Designing a minibinder against a SnoaL-like protein

The target is a SnoaL-like domain-containing protein from Chloroflexota.

Target sequence: MTVVFSGENPGLVLFKPGTDEVVAAASYWRCVYSEHGEGNALIIWTDKDTSGLGGDAPHAIYTDNPGVARLVTDRFTQHFDRFQNRGFGGMETRHARFFQDSDSRWYHRVVCNTGYTVIELTWWDVLDYQMVKREDWQLGDSTFDLATVICPCASAAITVANEPVAGEAHASTDGDKPSSSAFLAFSETWVDRG

Starting binder sequence: SKKEELKEEFKEFLEFLKEMFESHPGYKKNPGFDIDEFLKEYEDEFNKFLKEYVDDDEELELIFKIFKFNLINFFRFLL

Computed backbone of the complex, before any changes:
């Protein structure tokens, strides 16, 4: 019965080419409304063995508002398939600044400046525009209603200090509709049903 | 009522936004986007939200502004 979040949640999962092996996953949140105010959060992990980054492979929560980051991590992202059992629930947040850059449906880019490195997420080649609704969705200890505009993208990439993370997005179909491990999410609203 | 007032204002906003969007040169870049269907679904979601989830006038005004702002941001992305 309470709106807990409204904003945007672009996400991506990169796979080793020709396989289903995950090399990296990122969940970016741009909060426009929450009880903690506005802010940005990036929940990211990259595999140190397969990403090409080695020991510099990010596995962290970056944010400019710890309250927002804690909310979206604890209640949402840590329960998502590619983020379970990755230690995010107990992980302290780290400060970062965020910038966004877009050119119509050609690309969307998020820049996360941590002060010691720069992480860039880029999505491109939008496949579709889908109004997605879920009602009575049990997630963790909560039941949510969700409304969002999902834009699956054919491609995505992550760079860390200009070094590319190895891997590629997987575009597919879900029934008759385009689907992808790389997506934009606009006008996303989460309601806690209590 | 406040909820009925905001529903009517939101409908007017959607009509205005549609006219602006369809007159923009970038609109033709999205031939598979059914703006009428999309705006109808978005209006239905807003109306459902007002009916079921929010019952404080100050919060209603804030959420009304947020829904408008979010839609403008999405349309800017489309253009």
């Amino acid at each position: 019965m309470t709106v807990v979040f409204s904003g945007e949640n672009p996400g991506l999962v990169l796979f080793k080419p020709g396989t289903d092996e995950v090399v990296a996953a990122a969940s970016y949140w741009r909060c426009v409304y929450s009880e903690h105010g506005e802010g940005n959060a990036l929940i990211i992990w990259t595999d140190k063995d397969t990403s090409g980054l080695g020991g510099d492979a990010p596995h962290a929560i970056y944010t400019d508002n710890p309250g927002v980051a804690r909310l979206v991590t604890d209640r949402f992202t840590q329960h998502f398939d590619r983020f379970q059992n990755r230690g995010f629930g107990g992980m302290e947040t780290r400060h970062a600044r965020f910038f966004q850059d877009s050119d119509s449906r050609w690309y969307h880019r998020v820049v996360c400046n941590t002060g010691y490195t720069v992480i860039e997420l880029t999505w491109w080649d939008v496949l579709d525009y889908q109004m997605v609704k879920r009602e009575d969705w049990q997630l963790g200890d909560s039941t949510f209603d969700l409304a969002t505009v999902i834009c699956p993208c054919a491609s995505a990439a992550i760079t860390v200090a200009n070094e590319p993370v190895a891997g590629e997005a997987h575009a597919s179909t879900d029934g008759d509709k385009p689907s992808s491990s790389a997506f934009l999410a606009f006008s996303e609203t989460w309601v806690d049903r209590g | 009522s406040k909820k009925e007032e905001l529903k009517e204002e939101f409908k007017e906003f959607l009509e205005f936004l549609k006219e602006m969007f369809e007159s923009h040169p970038g609109y033709k870049k999205n031939p598979g986007f059914d703006i009428d269907e999309f705006l109808k679904e978005y209006e239905d979601e807003f109306n459902k939200f007002l009916k079921e989830y929010v019952d404080d006038d100050e919060e209603l005004e804030l959420i009304f502004k947020i829904f408008k702002f979010n839609l403008i941001n999405f349309f800017r992305f489309l253009l």

Every structure and outcome here comes from prediction rather than measurement, so the effects on binding are best taken as informed guesses.

We begin with three substitutions in the binder, Phe33→Ile, Glu45→Met and Asn70→Tyr, and the variant scores below the starting design. Originally, Phe33 rests on target Tyr129, Glu45 on target Ala147, and Asn70 hydrogen-bonds to target Ser6 and Ser187. The variant cannot be placed reliably on the target, so we cannot tell which change does the harm. The starting sequence remains our working design.

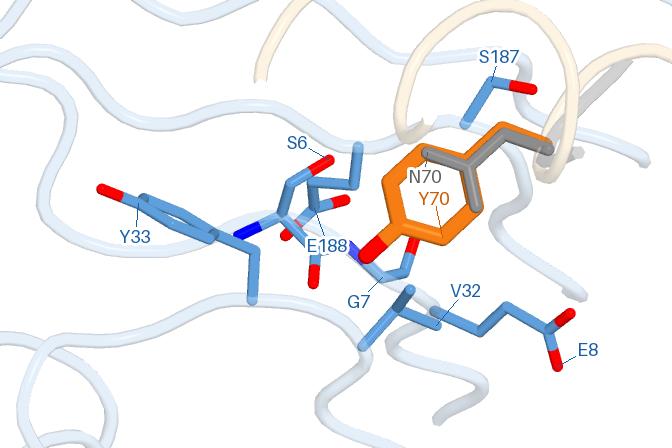
Asn70→Tyr, overlaid on the earlier pose near target Ser6 and Ser187, with the old side chain gray, the new one orange and target residues blue. The close-ups each come from a single predicted structure, whose polar contacts are dashed; the text counts only contacts that most of the models share.

Next comes Asn73→Arg, in the binder's third helix, which outperforms the working design in silico. Asparagine only grazes target Glu8 and Arg30. The longer arginine forms a salt bridge with Glu8 and lies against Arg30, and that pairing probably outweighs having two positive charges close together. We keep it.

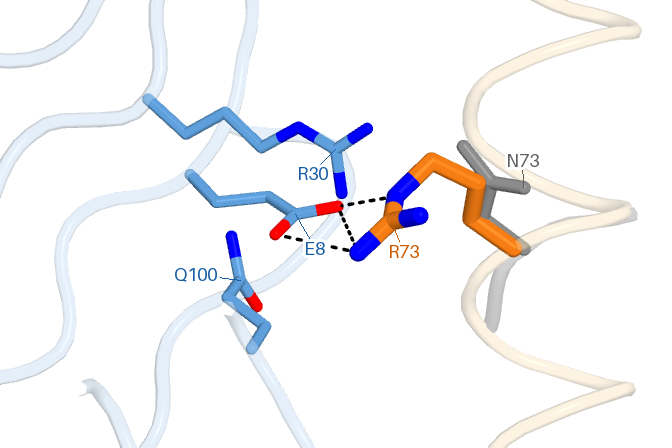
Asn73→Arg with target Glu8, Arg30 and Gln100.

Asn70→Arg, in the same helix, scores far below the working design. The asparagine fits against two target serines, and with arginine there is no dependable pose at all. A long, charged side chain may simply not fit this spot, so Asn70 stays.

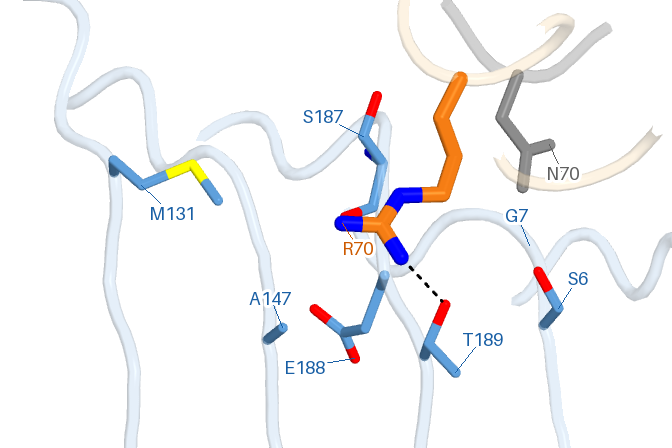
Asn70→Arg with target residues including Ser6, Ser187 and Thr189.

Now take Asn30→Leu with Glu52→Asp, a pair that is expected to enhance affinity. Binder position 30, in a loop, trades a hydrogen bond to target Tyr129 for packing against target Arg105, whose long carbon stem can suit a leucine. Position 52, in the second helix, only brushes target Met1 before and after. The loop is the likelier source of the gain, though the trial does not separate the two. Both are carried forward.

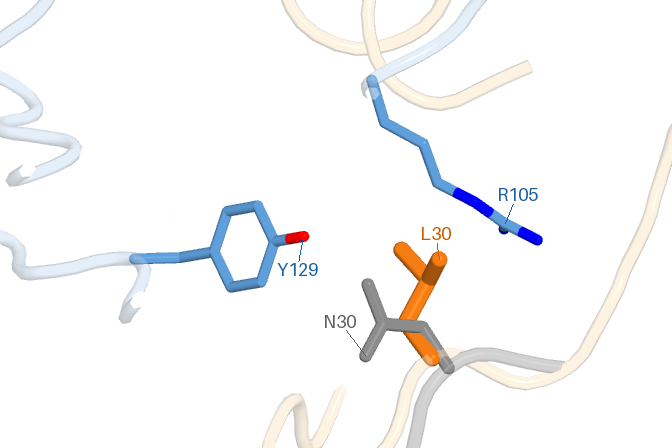
Asn30→Leu with target Arg105 and Tyr129.

Glu45→Thr, in the second helix, scores above the working design. Glutamate lies on target Met131 and Ala147 and forms a salt bridge with target Lys133. Threonine instead packs on that lysine and hydrogen-bonds to it, while binder Phe49 gains contact with Ala147. Perhaps that adjustment makes up for the lost charge pair. Thr45 joins the working design.

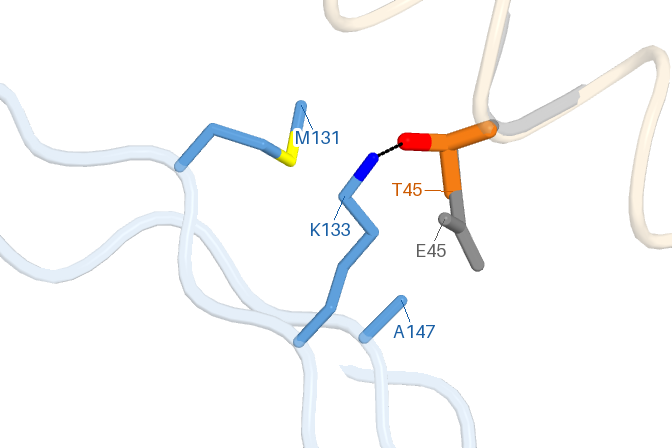
Glu45→Thr with target Met131, Lys133 and Ala147.

With Ile66→Met and Asn70→Glu, both in the third helix, the binder underperforms badly in silico. Methionine keeps the isoleucine's contact with target Ser6 but loses target Tyr33. Glutamate gains a salt bridge to target Arg30 and bonds to the backbone of target Ser187, but gives up the Ser6 hydrogen bond and brings a negative charge close to target Glu8. Binder Phe69 also leaves target Val32. Either substitution could be responsible, and we drop both.

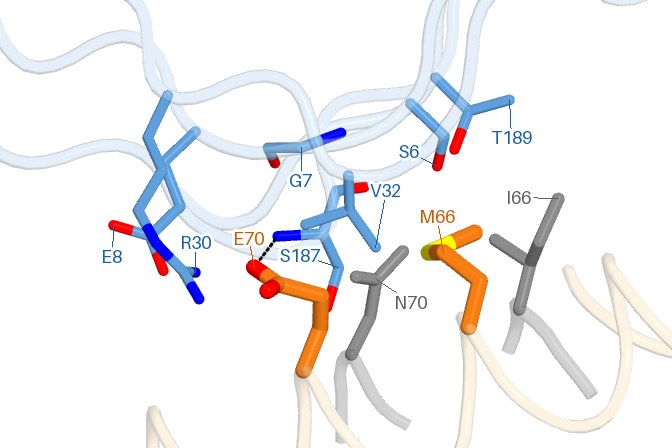
Asn70→Glu and Ile66→Met with target residues including Ser6, Glu8, Arg30 and Ser187.

The combination of Asn70→Met and Leu78→Phe is expected to reduce affinity sharply. Methionine packs on target Ser6, Gly7 and Ser187 and keeps a backbone hydrogen bond to Ser187, but the bond to Ser6 is gone. Near the binder's end, phenylalanine loses the leucine's contact with target Tyr129 and hardly reaches target Ser104. Neither is kept. The blame cannot be divided, but the pattern suggests that position 70 needs a compact polar side chain.

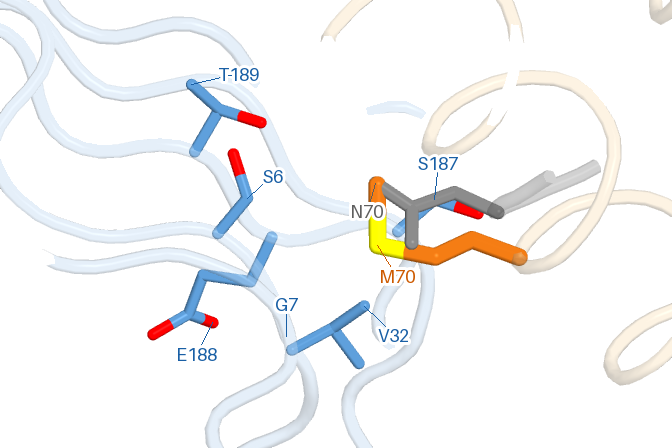
Asn70→Met with target residues including Ser6, Gly7 and Ser187.

The next trial combines Lys29→Pro, Asp52→Lys and Asp55→Phe, and it outperforms the working design in silico. Lys52 now forms salt bridges with target Glu135 and Asp145, although it also approaches the positive target Arg193. Pro29 lightly touches target Arg105 and Tyr129, where lysine had no stable contact, and its neighbor Leu30 gains target Val126, Asp128 and a backbone hydrogen bond to Tyr129. Loop position 55 has no lasting contact either way. Better charge matching and a stiffer loop are both plausible explanations, and all three substitutions go forward.

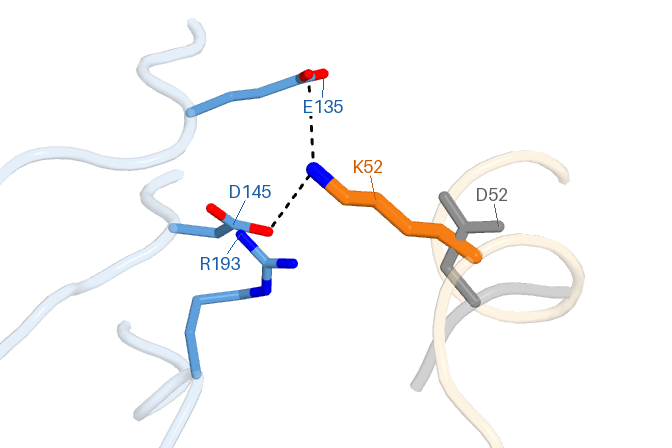
Asp52→Lys with target Glu135, Asp145 and Arg193.

Leu60→Met, in the third helix, is expected to enhance affinity. Neither side chain holds a contact with the target, so any effect is presumably indirect. Elsewhere, binder Phe49, Tyr53 and Val54 gain contacts with target Val3, Thr2 and Met1, respectively, while Thr45 loses its hydrogen bond to target Lys133. The binder may sit better against the start of the target chain. We adopt Met60.

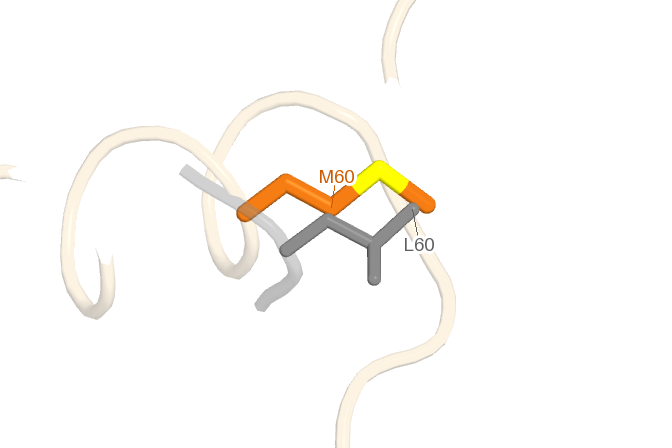
Leu60→Met, with no target residue near enough to be drawn.

Tyr42→Phe, Thr45→Ile and Glu59→Gln together score below the working design. In the second helix, Phe42 keeps target Met131 and adds Ser187, and Ile45 packs on target Met131 and Lys133, which threonine now only skims. In the third helix, however, Gln59 loses the glutamate's packing and hydrogen bond with target Met1, and binder Val54 loses Met1 too. That loosening may outweigh the added packing, though no substitution is tested alone. All three are set aside.

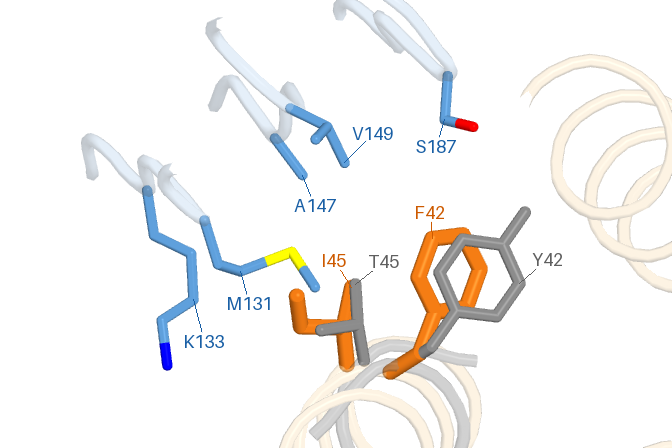
Tyr42→Phe and Thr45→Ile with target residues including Met131, Lys133 and Ser187.

Tyr53→Phe removes just a hydroxyl from the second helix, and it underperforms in silico. The ring still packs on target Asp145 and Val191 and adds Met1 and Arg193. But the hydrogen bond to Asp145 disappears, along with the backbone bond to target Thr2. The hydroxyl probably helps hold the ring in position, so we retain tyrosine.

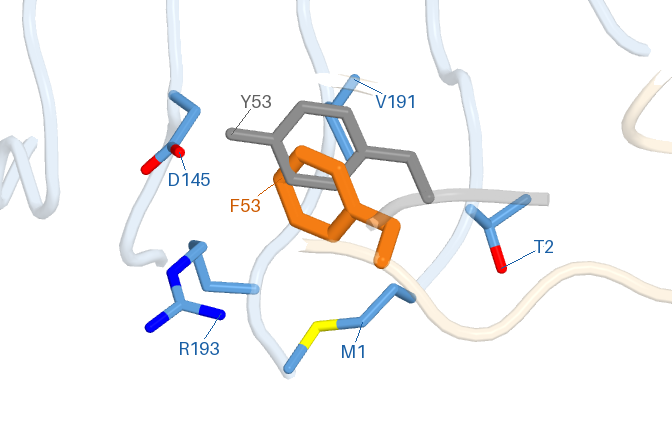
Tyr53→Phe with target Met1, Thr2, Asp145, Val191 and Arg193.

The loop substitution Lys28→Arg scores about level with the working design. Lysine packs on target Ser104 and makes a backbone hydrogen bond to target Arg105. Arginine instead lies against Arg105, like charge beside like charge, and binder Pro29 and Leu30 lose their contacts with that residue. These shifts do not explain the even result. Lys28 stays.

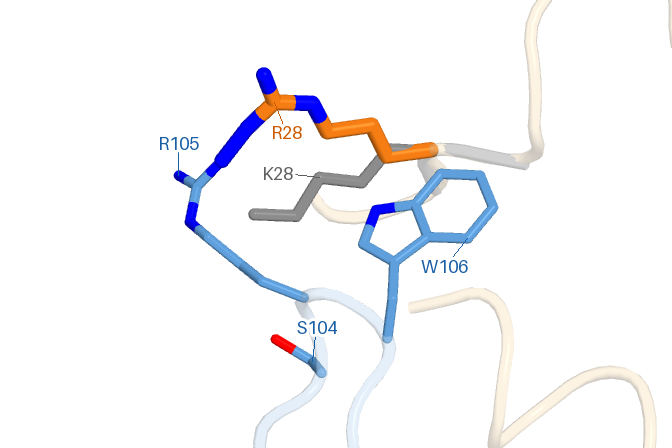
Lys28→Arg with target Ser104, Arg105 and Trp106.

Arg73→Ile is expected to reduce affinity. The salt bridge to target Glu8 and the packing on target Arg30 both go, leaving only faint contact with target Glu8 and Phe186. Like the original asparagine, isoleucine is short and uncharged, which supports the idea that reach and positive charge matter here. We keep arginine.

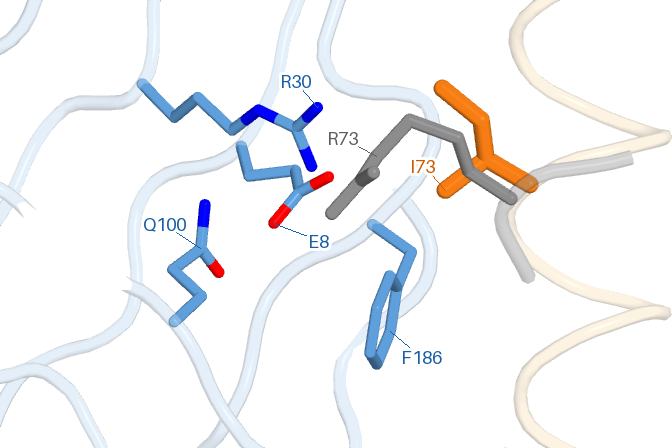
Arg73→Ile with target Glu8, Arg30, Gln100 and Phe186.

Phe49→Gln, in the second helix, scores below the working design. The phenylalanine ring covers target Val3, Ala147, Thr189 and Val191, a largely nonpolar patch. Glutamine loses Val3 and only grazes the others. It seems a poor replacement for a broad hydrophobic ring, and is not kept.

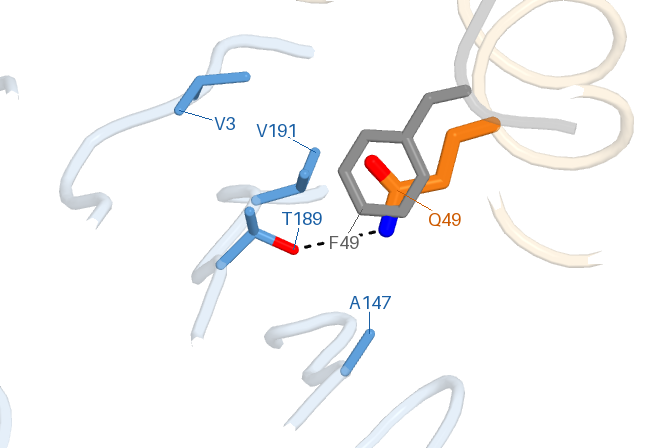
Phe49→Gln with target Val3, Ala147, Thr189 and Val191.

When Phe49→Gln is paired with Ile63→Met, the binder underperforms by a wide margin in silico. Gln49 again makes little contact, and Met63, in the third helix, loses the isoleucine's hold on target Met1 and Val3. Since the drop is larger than with Gln49 alone, Ile63 appears to contribute in its own right, at least when the ring is missing. The working design is unchanged.

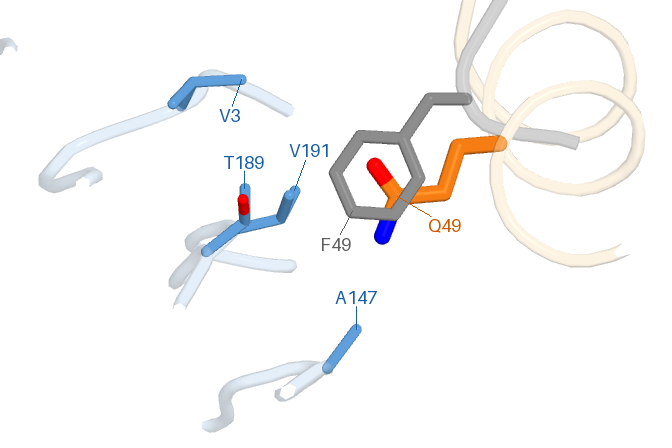
Phe49→Gln, in the variant that also carries Ile63→Met, with target Val3, Ala147, Thr189 and Val191.

Phe49→Ile is expected to reduce affinity. Isoleucine is hydrophobic, yet it makes no stable contact with the patch the ring covered, and binder Val54 and Glu59 lose contacts with target Met1. Taken with glutamine, this suggests that the site needs the ring's size and shape as well as its nonpolar character. Phe49 remains.

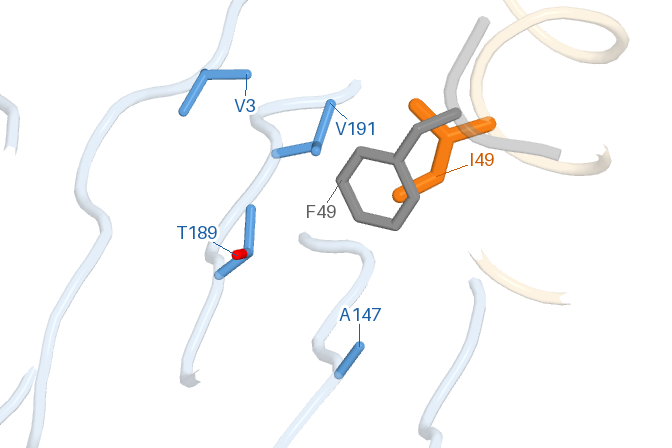
Phe49→Ile with target Val3, Ala147, Thr189 and Val191.

Thr45→Tyr performs much like the working design in silico. Tyrosine packs on target Met131, Lys133 and Ala147, all of which threonine only skims. Meanwhile, binder Glu41 loses its salt bridge to Lys133, and Phe49 loses Ala147. The gains and losses may cancel, and we stay with threonine.

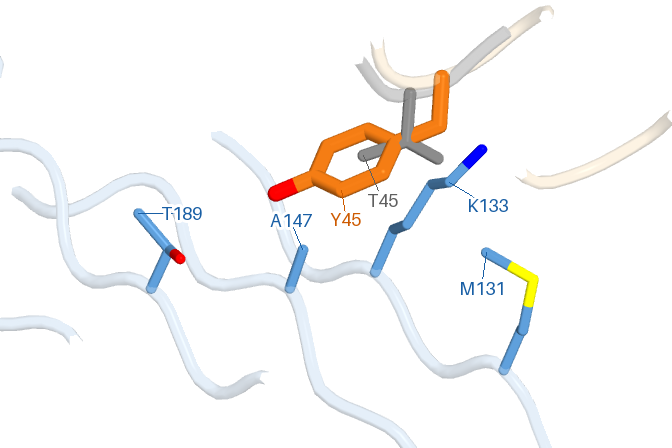
Thr45→Tyr with target Met131, Lys133, Ala147 and Thr189.

Lys48→Asn, in the second helix, is expected to leave affinity about the same. The lysine's salt bridge with target Glu135 disappears and asparagine makes no replacement contact, while binder Thr45 regains its hydrogen bond to target Lys133. The bridge may be worth little, or its loss may be offset. Lys48 is retained.

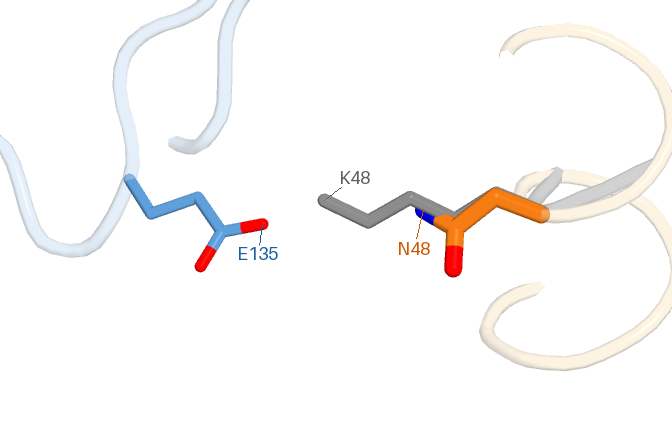
Lys48→Asn with target Glu135.

The best design overall is therefore the one reached with Leu60→Met. It scores far above the start and has a confidently predicted interface. Relative to the starting sequence, it carries Lys29→Pro, Asn30→Leu, Glu45→Thr, Glu52→Lys, Asp55→Phe, Leu60→Met and Asn73→Arg.

Final binder sequence: SKKEELKEEFKEFLEFLKEMFESHPGYKPLPGFDIDEFLKEYEDTFNKFLKKYVFDDEEMELIFKIFKFNLIRFFRFLL

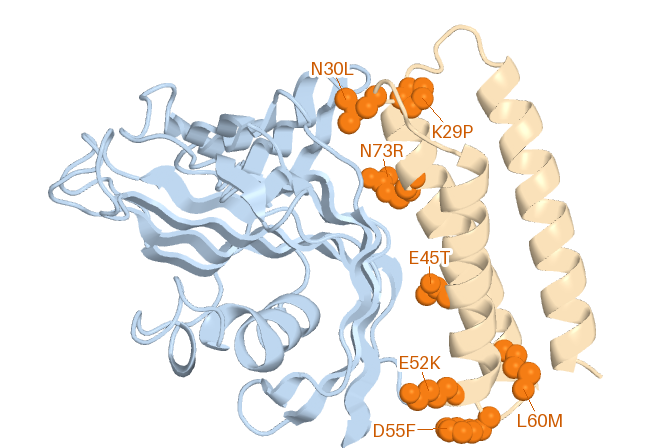
The whole final complex, with the target pale blue, the binder pale orange and the side chains that differ from the start as orange spheres.

So what does this target want? The predictions favor a broad aromatic ring at binder position 49, over target Val3, Ala147, Thr189 and Val191, and a tyrosine at 53 that can hydrogen-bond to target Asp145. They favor a compact asparagine at 70, bonded to target Ser6 and Ser187, and a long, positive arginine at 73, reaching target Glu8. Isoleucine at 63 appears to help cover target Met1 and Val3, and methionine at 60 seems to help indirectly.

Other preferences are less certain. Pro29 and Leu30, beside target Arg105 and Tyr129, arrive in combinations, as does Lys52, whose salt bridges do not persist in the final model. Binder Phe38, Phe74 and Phe77 pack on nonpolar target residues such as Val149 and Phe186, but are never varied. There is some freedom at binder positions 28, 45 and 48, where arginine, tyrosine and asparagine, respectively, make little difference.

The predictions argue against larger side chains at 70, smaller ones at 49, short uncharged ones at 73, and removing the hydroxyl at 53. They favor keeping those anchors in place over adding packing or charge pairs at their expense.